Sequence changes in a minibinder against a fungal LysM protein

The target was a LysM domain-containing protein from Phanerochaetaceae.

Target sequence: MFSKLPVFLIVGAFAGAFAQVPPDCDRTYTVQSGDTCNAISKNHAVSTFQLGFVNPGINSGCTNLFVGALLCLGRAGQDCTITHTVESGEFCSEIAGNTGTTVSTLLANNPNVNSGCTNLQVGEVLCTASNVFDYTSA

Starting binder sequence: QLILEGNDILIEGKNGLVLRLLKRVEEDGEDYLLFQDENGLQFPTTLSQSKENLIKKMDYSPEEAEDIVKRVVERAKEREAQ

Backbone model:
Amino acid sequence: MFSKLPVFLIVGAFAGAFAQVPPDCDRTYTVQSGDTCNAISKNHAVSTFQLGFVNPGINSGCTNLFVGALLCLGRAGQDCTITHTVESGEFCSEIAGNTGTTVSTLLANNPNVNSGCTNLQVGEVLCTASNVFDYTSA
Amino acid sequence: QLILEGNDILIEGKNGLVLRLLKRVEEDGEDYLLFQDENGLQFPTTLSQSKENLIKKMDYSPEEAEDIVKRVVERAKEREAQ
Repeated sequence: MFSKLPVFLIVGAFAGAFAQVPPDCDRTYTVQSGDTCNAISKNHAVSTFQLGFVNPGINSGCTNLFVGALLCLGRAGQDCTITHTVESGEFCSEIAGNTGTTVSTLLANNPNVNSGCTNLQVGEVLCTASNVFDYTSA
Repeated sequence: QLILEGNDILIEGKNGLVLRLLKRVEEDGEDYLLFQDENGLQFPTTLSQSKENLIKKMDYSPEEAEDIVKRVVERAKEREAQ
């Protein structure tokens, strides 16, 4: 038998009261047992950068990823869903070529990656869309 | 450790993370606990999920987690009755 979430949380007790999910969020995910930030990114097609950007409540070590937490995966107009999980030995030009984008576009879509592409980590998830998402629009 | 001060119900993990109980809801004979962490992240849990979070994210033993959840529920019910 499935346990249900409390009705008040389902009816939108989240809207505006504690601002946990942005009003323009177009994809949500509830943290499950055993989740990590990398696994959520990989399994739900959300880049490592985008996941942290839309969920500032996740700490830098991803140690406060409590079961039951409601996350936004992307906001309307800033939701890249074409992603690649970094494998051992890959570099930006190879990833860009294999995924049909350019290094310039790849770096623009993944602001956490330095211009020399020297800080890629295995398991990191990159947005590899061919169009640029403007994460800086305010 | 469980910290009970006035109307505040706080759980401090052995790793230093802190959870505040915002609300308890009973539905279909089951208790649900709404927590908030130091960063403002809010999450509803069943009692089982509360225990799992205490064990896996806050470094409590299963026995400690069960005791803490039981005491949180008891204190939350007392708070609601005031």

Every structure and every effect on binding described here was predicted by computation, not measured.

The first mutant was Glu52Asn, in the binder's first helix, where the glutamate lay against target Ser33 and hydrogen-bonded to it. Here the change lowered predicted binding. No reliable placement on the target emerged; the shorter, neutral amide may have been a poorer partner for the serine.

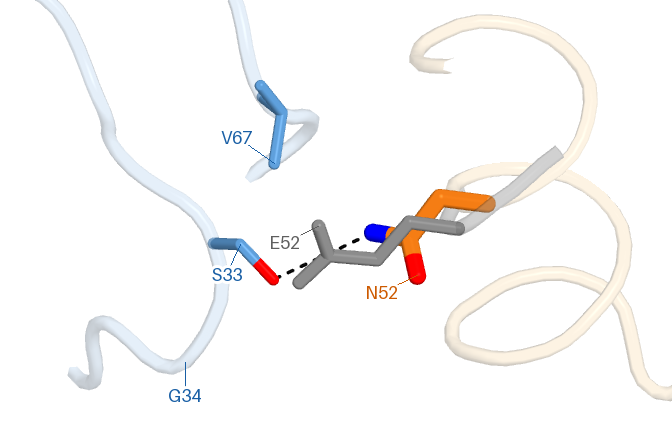
Glu52Asn near target Ser33 and Val67, with the old side chain gray, the new one orange and target residues blue. These views use one predicted model apiece and draw its polar contacts as dashes; some don't hold up in repeat predictions, and the text doesn't count them.

Phe43Glu changed a residue in the binder's fifth strand that rested on target Phe66, Gly68 and Ala69. This mutant was predicted to underperform the starting design by a wide margin. Its position on the target was uncertain. Burying a carboxylate against this nonpolar patch was probably costly.

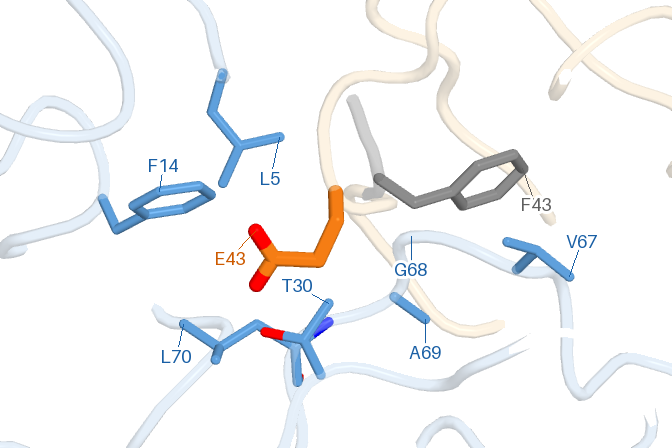
Phe43Glu, overlaid on the earlier pose, with target Val67, Gly68 and Ala69.

Phe43Ile replaced the same ring on the same patch. Once it was made, the binder was expected to grip the target far more tightly than the starting design did. Ile43 kept all three partners while the binder shifted and its Gln42 left target Phe18. Isoleucine is compact, hydrophobic and well suited to strands, and it may have let the surfaces fit more closely. This became the best design so far and the parent of the next mutants.

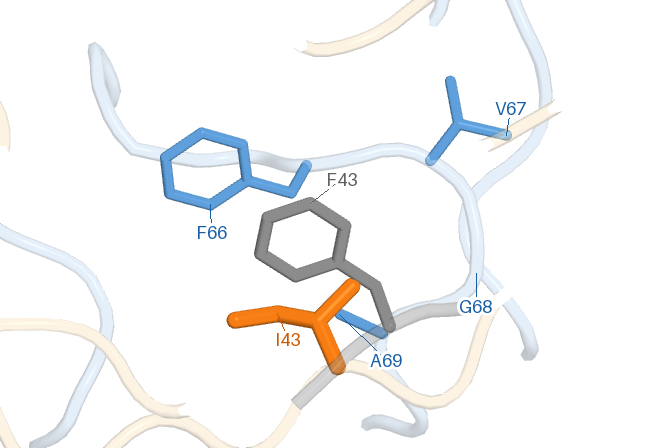
Phe43Ile with target Phe66, Gly68 and Ala69.

In Asp37Glu + Lys56Ile + Lys57Gln, the binder's Asp37 had hydrogen-bonded to target Asn64 and Lys57 to the backbone of target Leu65. Both had touched Phe66, while Lys56 only grazed Ser33. Upon these changes, the modelled complex formed much less readily. Glu37 and Gln57 kept the hydrogen bonds, Ile56 found no lasting partner, and binder Leu41 moved from target Ala69 to Gln20. The contacts did not explain so large a drop.

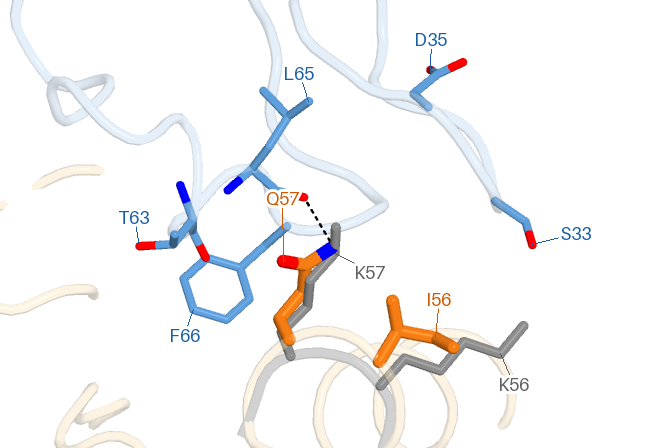
Lys57Gln and Lys56Ile with target Ser33, Leu65 and Phe66.

Leu34Phe enlarged a residue in the binder's fourth strand that sat on target Phe14. Here the change reduced predicted binding relative to the best design so far. The new ring made no stable contact, the binder moved, and its Val25 and Tyr32 also left Phe14. The ring apparently fitted poorly among the neighbors it had in this design.

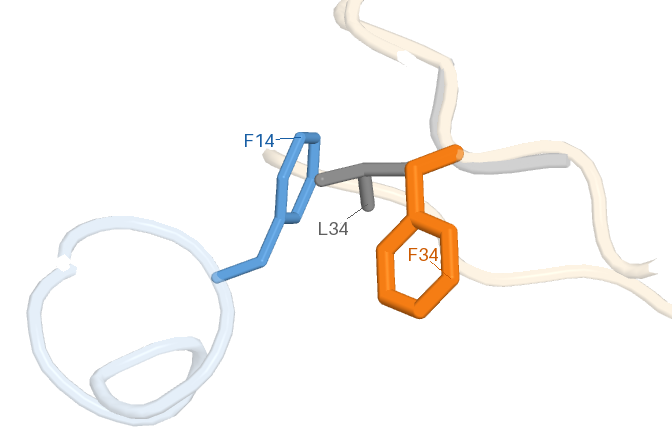
Leu34Phe beside target Phe14, with the old binder overlaid on the new pose.

Glu52Asp shortened the binder's acid at target Ser33. The mutant was computed to fall far below the best design so far. Asp52 kept the hydrogen bond but no longer lay against the serine, and binder Lys23 lost target Phe14. Since asparagine had also fared worse, reach seemed to matter here, and charge alone was not enough.

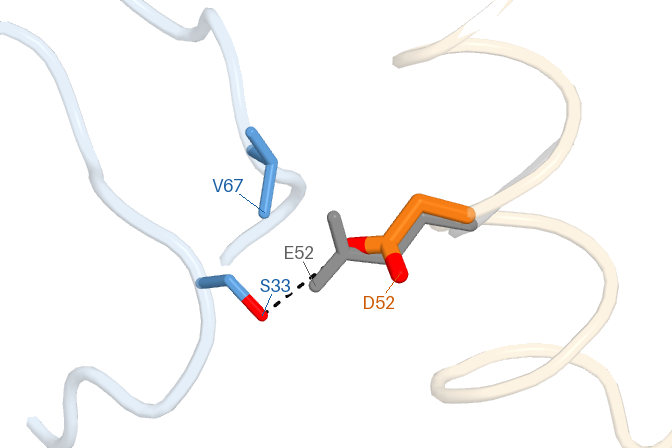
Glu52Asp with target Ser33 and Val67.

Leu19Phe + Lys23Ala + Ser48Arg altered two residues of the binder's third strand, Leu19 on target Phe66 and Lys23 on target Phe14, along with a helix serine that had no regular partner. With these in place, a looser grip was expected than for the best design so far. Phe19 and Ala23 kept their partners and Arg48 found none. New contacts formed at target Phe18 and Ala19, but binder Asn39 lost its hydrogen bond to the Gly57 backbone and binder Met58 left Phe66. Those losses may have outweighed the gains.

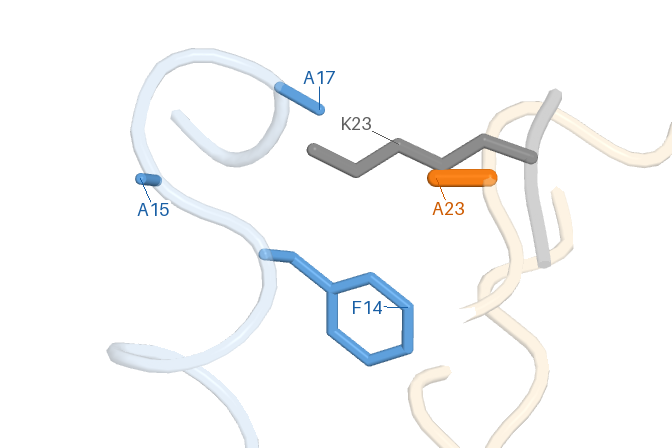
Lys23Ala with target Phe14, Ala15 and Ala17.

Gln42Leu + Glu52Asp + Asn53Phe came next. The backbone of binder Gln42 had hydrogen-bonded to target Gln20, and Glu52 had held Ser33. Binder Asn53 had lain on target Phe66 and Val67, with a hydrogen bond to the Val67 backbone. Upon these changes, the complex was predicted to form far less readily, and no dependable pose was found. Glu52Asp had already been costly alone, so the effects of the other two could not be separated.

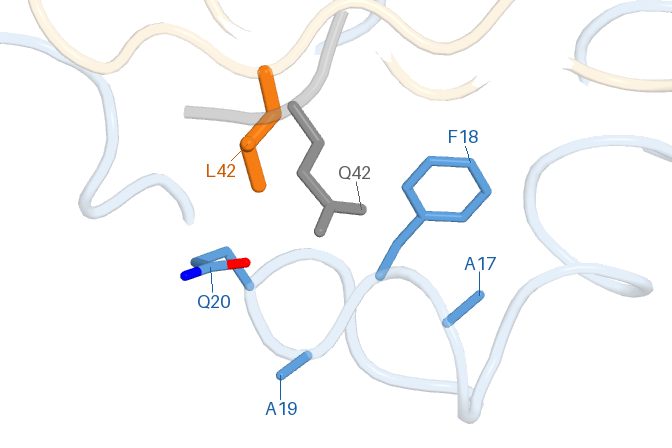
Gln42Leu with target Phe18, Ala19 and Gln20.

Leu19Val + Leu34Phe + Glu52Lys changed the binder's contacts with target Phe66, Phe14 and Ser33, respectively. Here predicted binding fell sharply from the best design so far. The binder's placement was unresolved. Leu34Phe had already done worse in this background, and reversing the charge at position 52 may have added to the loss.

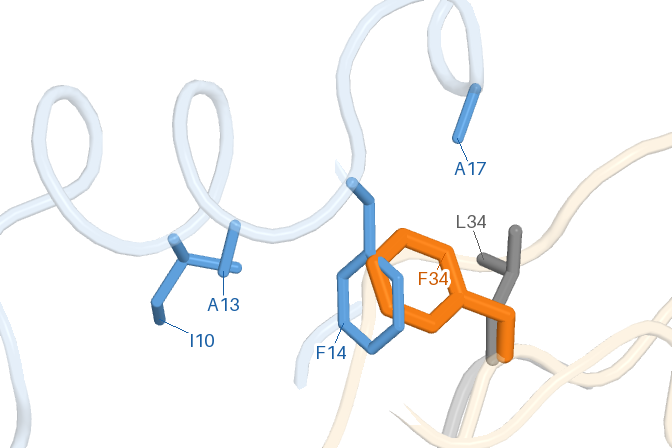
Leu34Phe, overlaid on the earlier pose, with target Ile10, Phe14 and Ala17.

Lys23Pro + Asn39Leu + Lys57Arg involved the binder's lysines at target Phe14 and at Leu65 and Phe66, plus its loop asparagine bonded to the Gly57 backbone. This set was predicted to perform far worse than the best design so far. Arg57 added a hydrogen bond to the backbone of target Asp35, but Leu39 touched Gly57 without bonding to it. The binder shifted, and its residues 23, 25, 32 and 34 all left Phe14. Proline lacks a backbone NH and may have distorted the strand, although it was not tested alone.

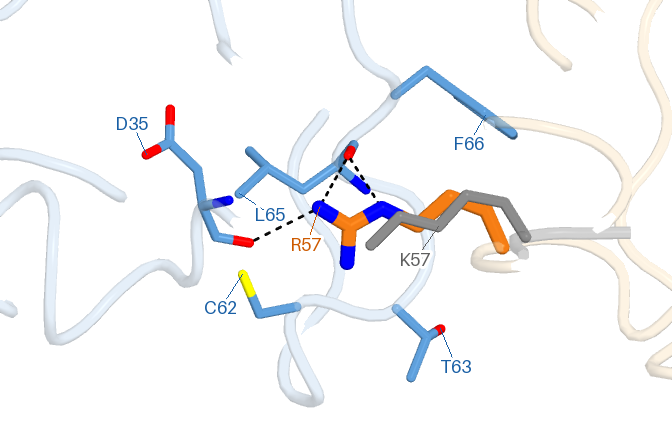
Lys57Arg with target Asp35, Leu65 and Phe66.

Asn39Ser changed only the binder loop residue at target Gly57. Once it was made, the binder was expected to hold the target much more loosely than the best design so far. Ser39 merely brushed Gly57 and Ala19. In the altered pose, binder Gly40 gained a backbone bond to Ala19, but Lys23, Val25 and Tyr32 left target Phe14. The asparagine's length and amide probably helped set the binder's orientation.

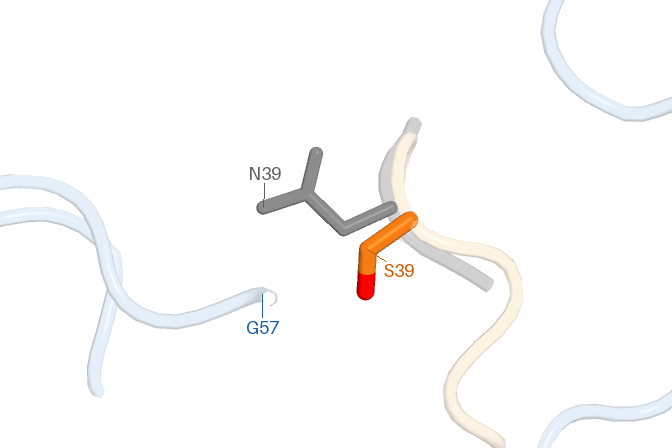
Asn39Ser beside target Gly57, with the old binder overlaid on the new pose.

Asn53Leu replaced the binder helix residue that touched target Phe66 and bonded to the Val67 backbone. Upon this change, the computed complex formed far less readily, with no trustworthy pose. Leucine is similar in size but has no polar side-chain atoms, which suggested that the hydrogen bond mattered even among hydrophobic neighbors.

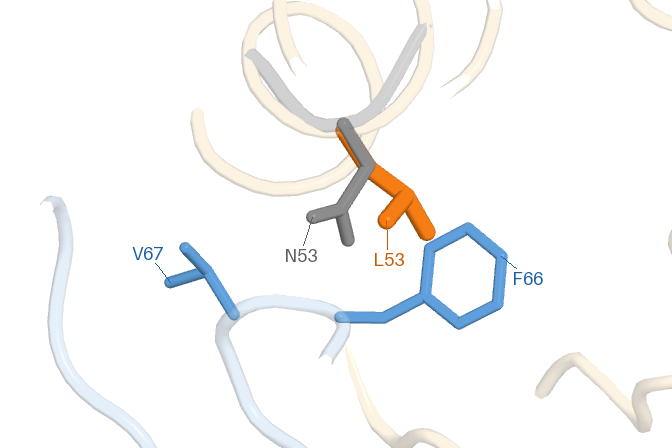
Asn53Leu, overlaid on the earlier pose, with target Phe66 and Val67.

Ile43Gln + Ser48Glu + Asn53Phe changed the binder's isoleucine on target Phe66, Gly68 and Ala69, its unengaged serine, and its asparagine at Val67. Here the changes greatly lowered predicted binding against the best design so far. The pose was again uncertain. A polar residue at 43 and a nonpolar one at 53 each echoed an earlier loss, so either could have been responsible.

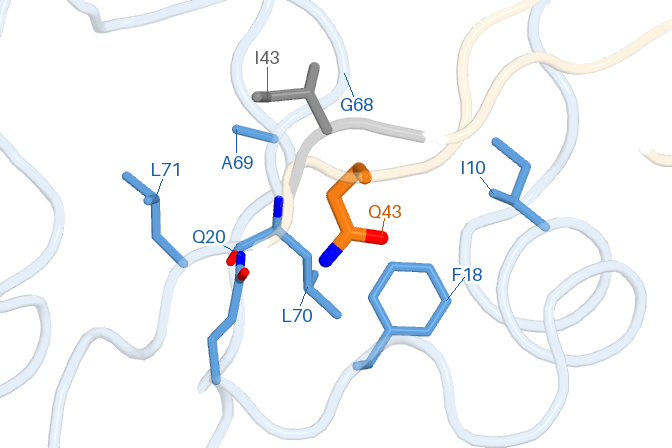
Ile43Gln, overlaid on the earlier pose, with target Gly68, Ala69 and Leu70.

Pro44Leu changed a residue in the binder's fifth strand that lay on target Ile10, Phe14 and Phe18. The mutant was predicted to outperform the best design so far. Leu44 touched Val11, Phe14 and Phe18 and made a backbone-to-backbone hydrogen bond with target Gly68. Binder Gln42 gained bonds to the backbones of target Phe18 and Leu70, though Tyr32 left Phe14. Removing proline freed a backbone NH, probably allowing pairing with the target's strand while the leucine covered the hydrophobic helix. The change was carried forward with Phe43Ile.

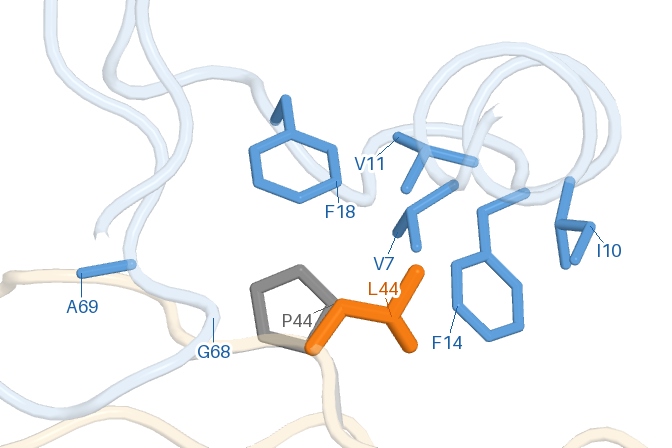
Pro44Leu with target Val11, Phe14, Phe18 and Gly68.

Val25Ile + Leu34Phe + Gln49Thr altered two binder strand residues on target Phe14 and a helix residue on target Val67. With these made, the binder was expected to grip more tightly than the best design so far. Ile25 and Thr49 kept their partners, while Phe34 settled on target Phe18. Binder Leu44 added Ile10, and Gln42 traded its bonds to Phe18 and Leu70 for one to the Ala19 backbone. Leu34Phe had been unfavorable earlier, so either its new neighbors accommodated it or the other changes outweighed it. All three were kept.

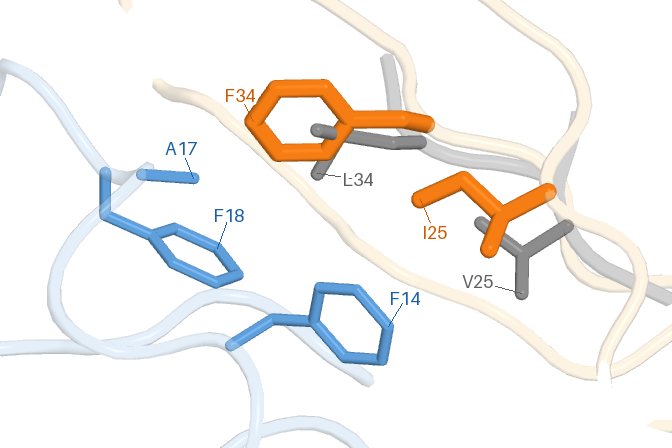
Leu34Phe and Val25Ile with target Phe14 and Phe18.

In Leu19Val + Glu30Gln + Leu41Tyr, binder Leu19 had touched target Phe66, Glu30 had grazed Ser3, and Leu41 had rested on Asn64 and Ala69. Upon these changes, the modelled complex formed much less readily than with the best design so far. Val19 stayed on Phe66 and Gln30 had no lasting contact. Tyr41 moved to target Gln20, Asn55, Gly57 and Leu71, bonding to the backbones of Asn55 and Gly57, while binder Asp37 and Gln42 lost their bonds to Asn64 and Ala19. The new contacts perhaps displaced more useful ones.

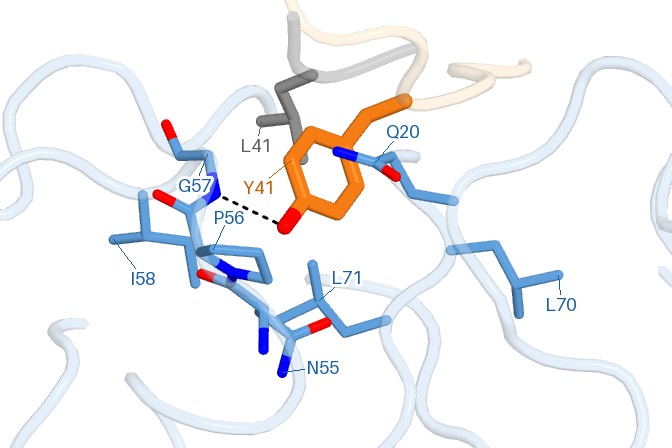
Leu41Tyr with target Gln20, Asn55, Gly57 and Leu71.

The best design overall carried Val25Ile + Leu34Phe + Phe43Ile + Pro44Leu + Gln49Thr. It was predicted to bind far better than the starting design, with a confidently modelled interface.

Final binder sequence: QLILEGNDILIEGKNGLVLRLLKRIEEDGEDYLFFQDENGLQILTTLSTSKENLIKKMDYSPEEAEDIVKRVVERAKEREAQ

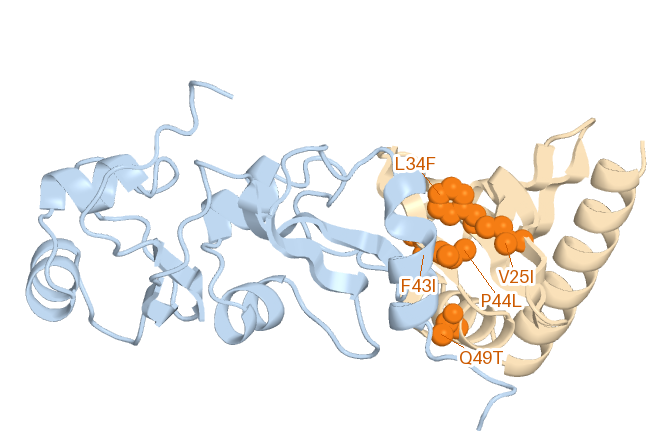
The whole final complex, with the target pale blue, the binder pale orange and the side chains that differ from the start as orange spheres.

The predictions favored a binder that covered two hydrophobic areas of this target. At target Phe66, Gly68 and Ala69, binder position 43 did best with a compact, branched hydrophobic residue, and Leu17, Leu19, Leu41 and Met58 completed the cover. At target Ile10, Val11, Phe14 and Phe18, they favored leucine at binder position 44, whose backbone also paired with Gly68. Ile25, Tyr32 and Phe34 lay alongside it, though the ring at 34 appeared in an improved design only together with other changes.

Around these areas, the predictions favored keeping the binder's polar side chains: Glu52 at target Ser33, Asn53 at the Val67 backbone and Asn39 at Gly57, even though Asn39 ended without its hydrogen bond. Asp37 at target Asn64 and Lys57 at the Leu65 backbone also persisted, but were never changed alone. The predictions disfavored charge or polarity at binder position 43, proline at 44, shorter side chains at 39 or 52, a hydrophobic residue at 53, and shifts that pulled the binder's sheet off target Phe14.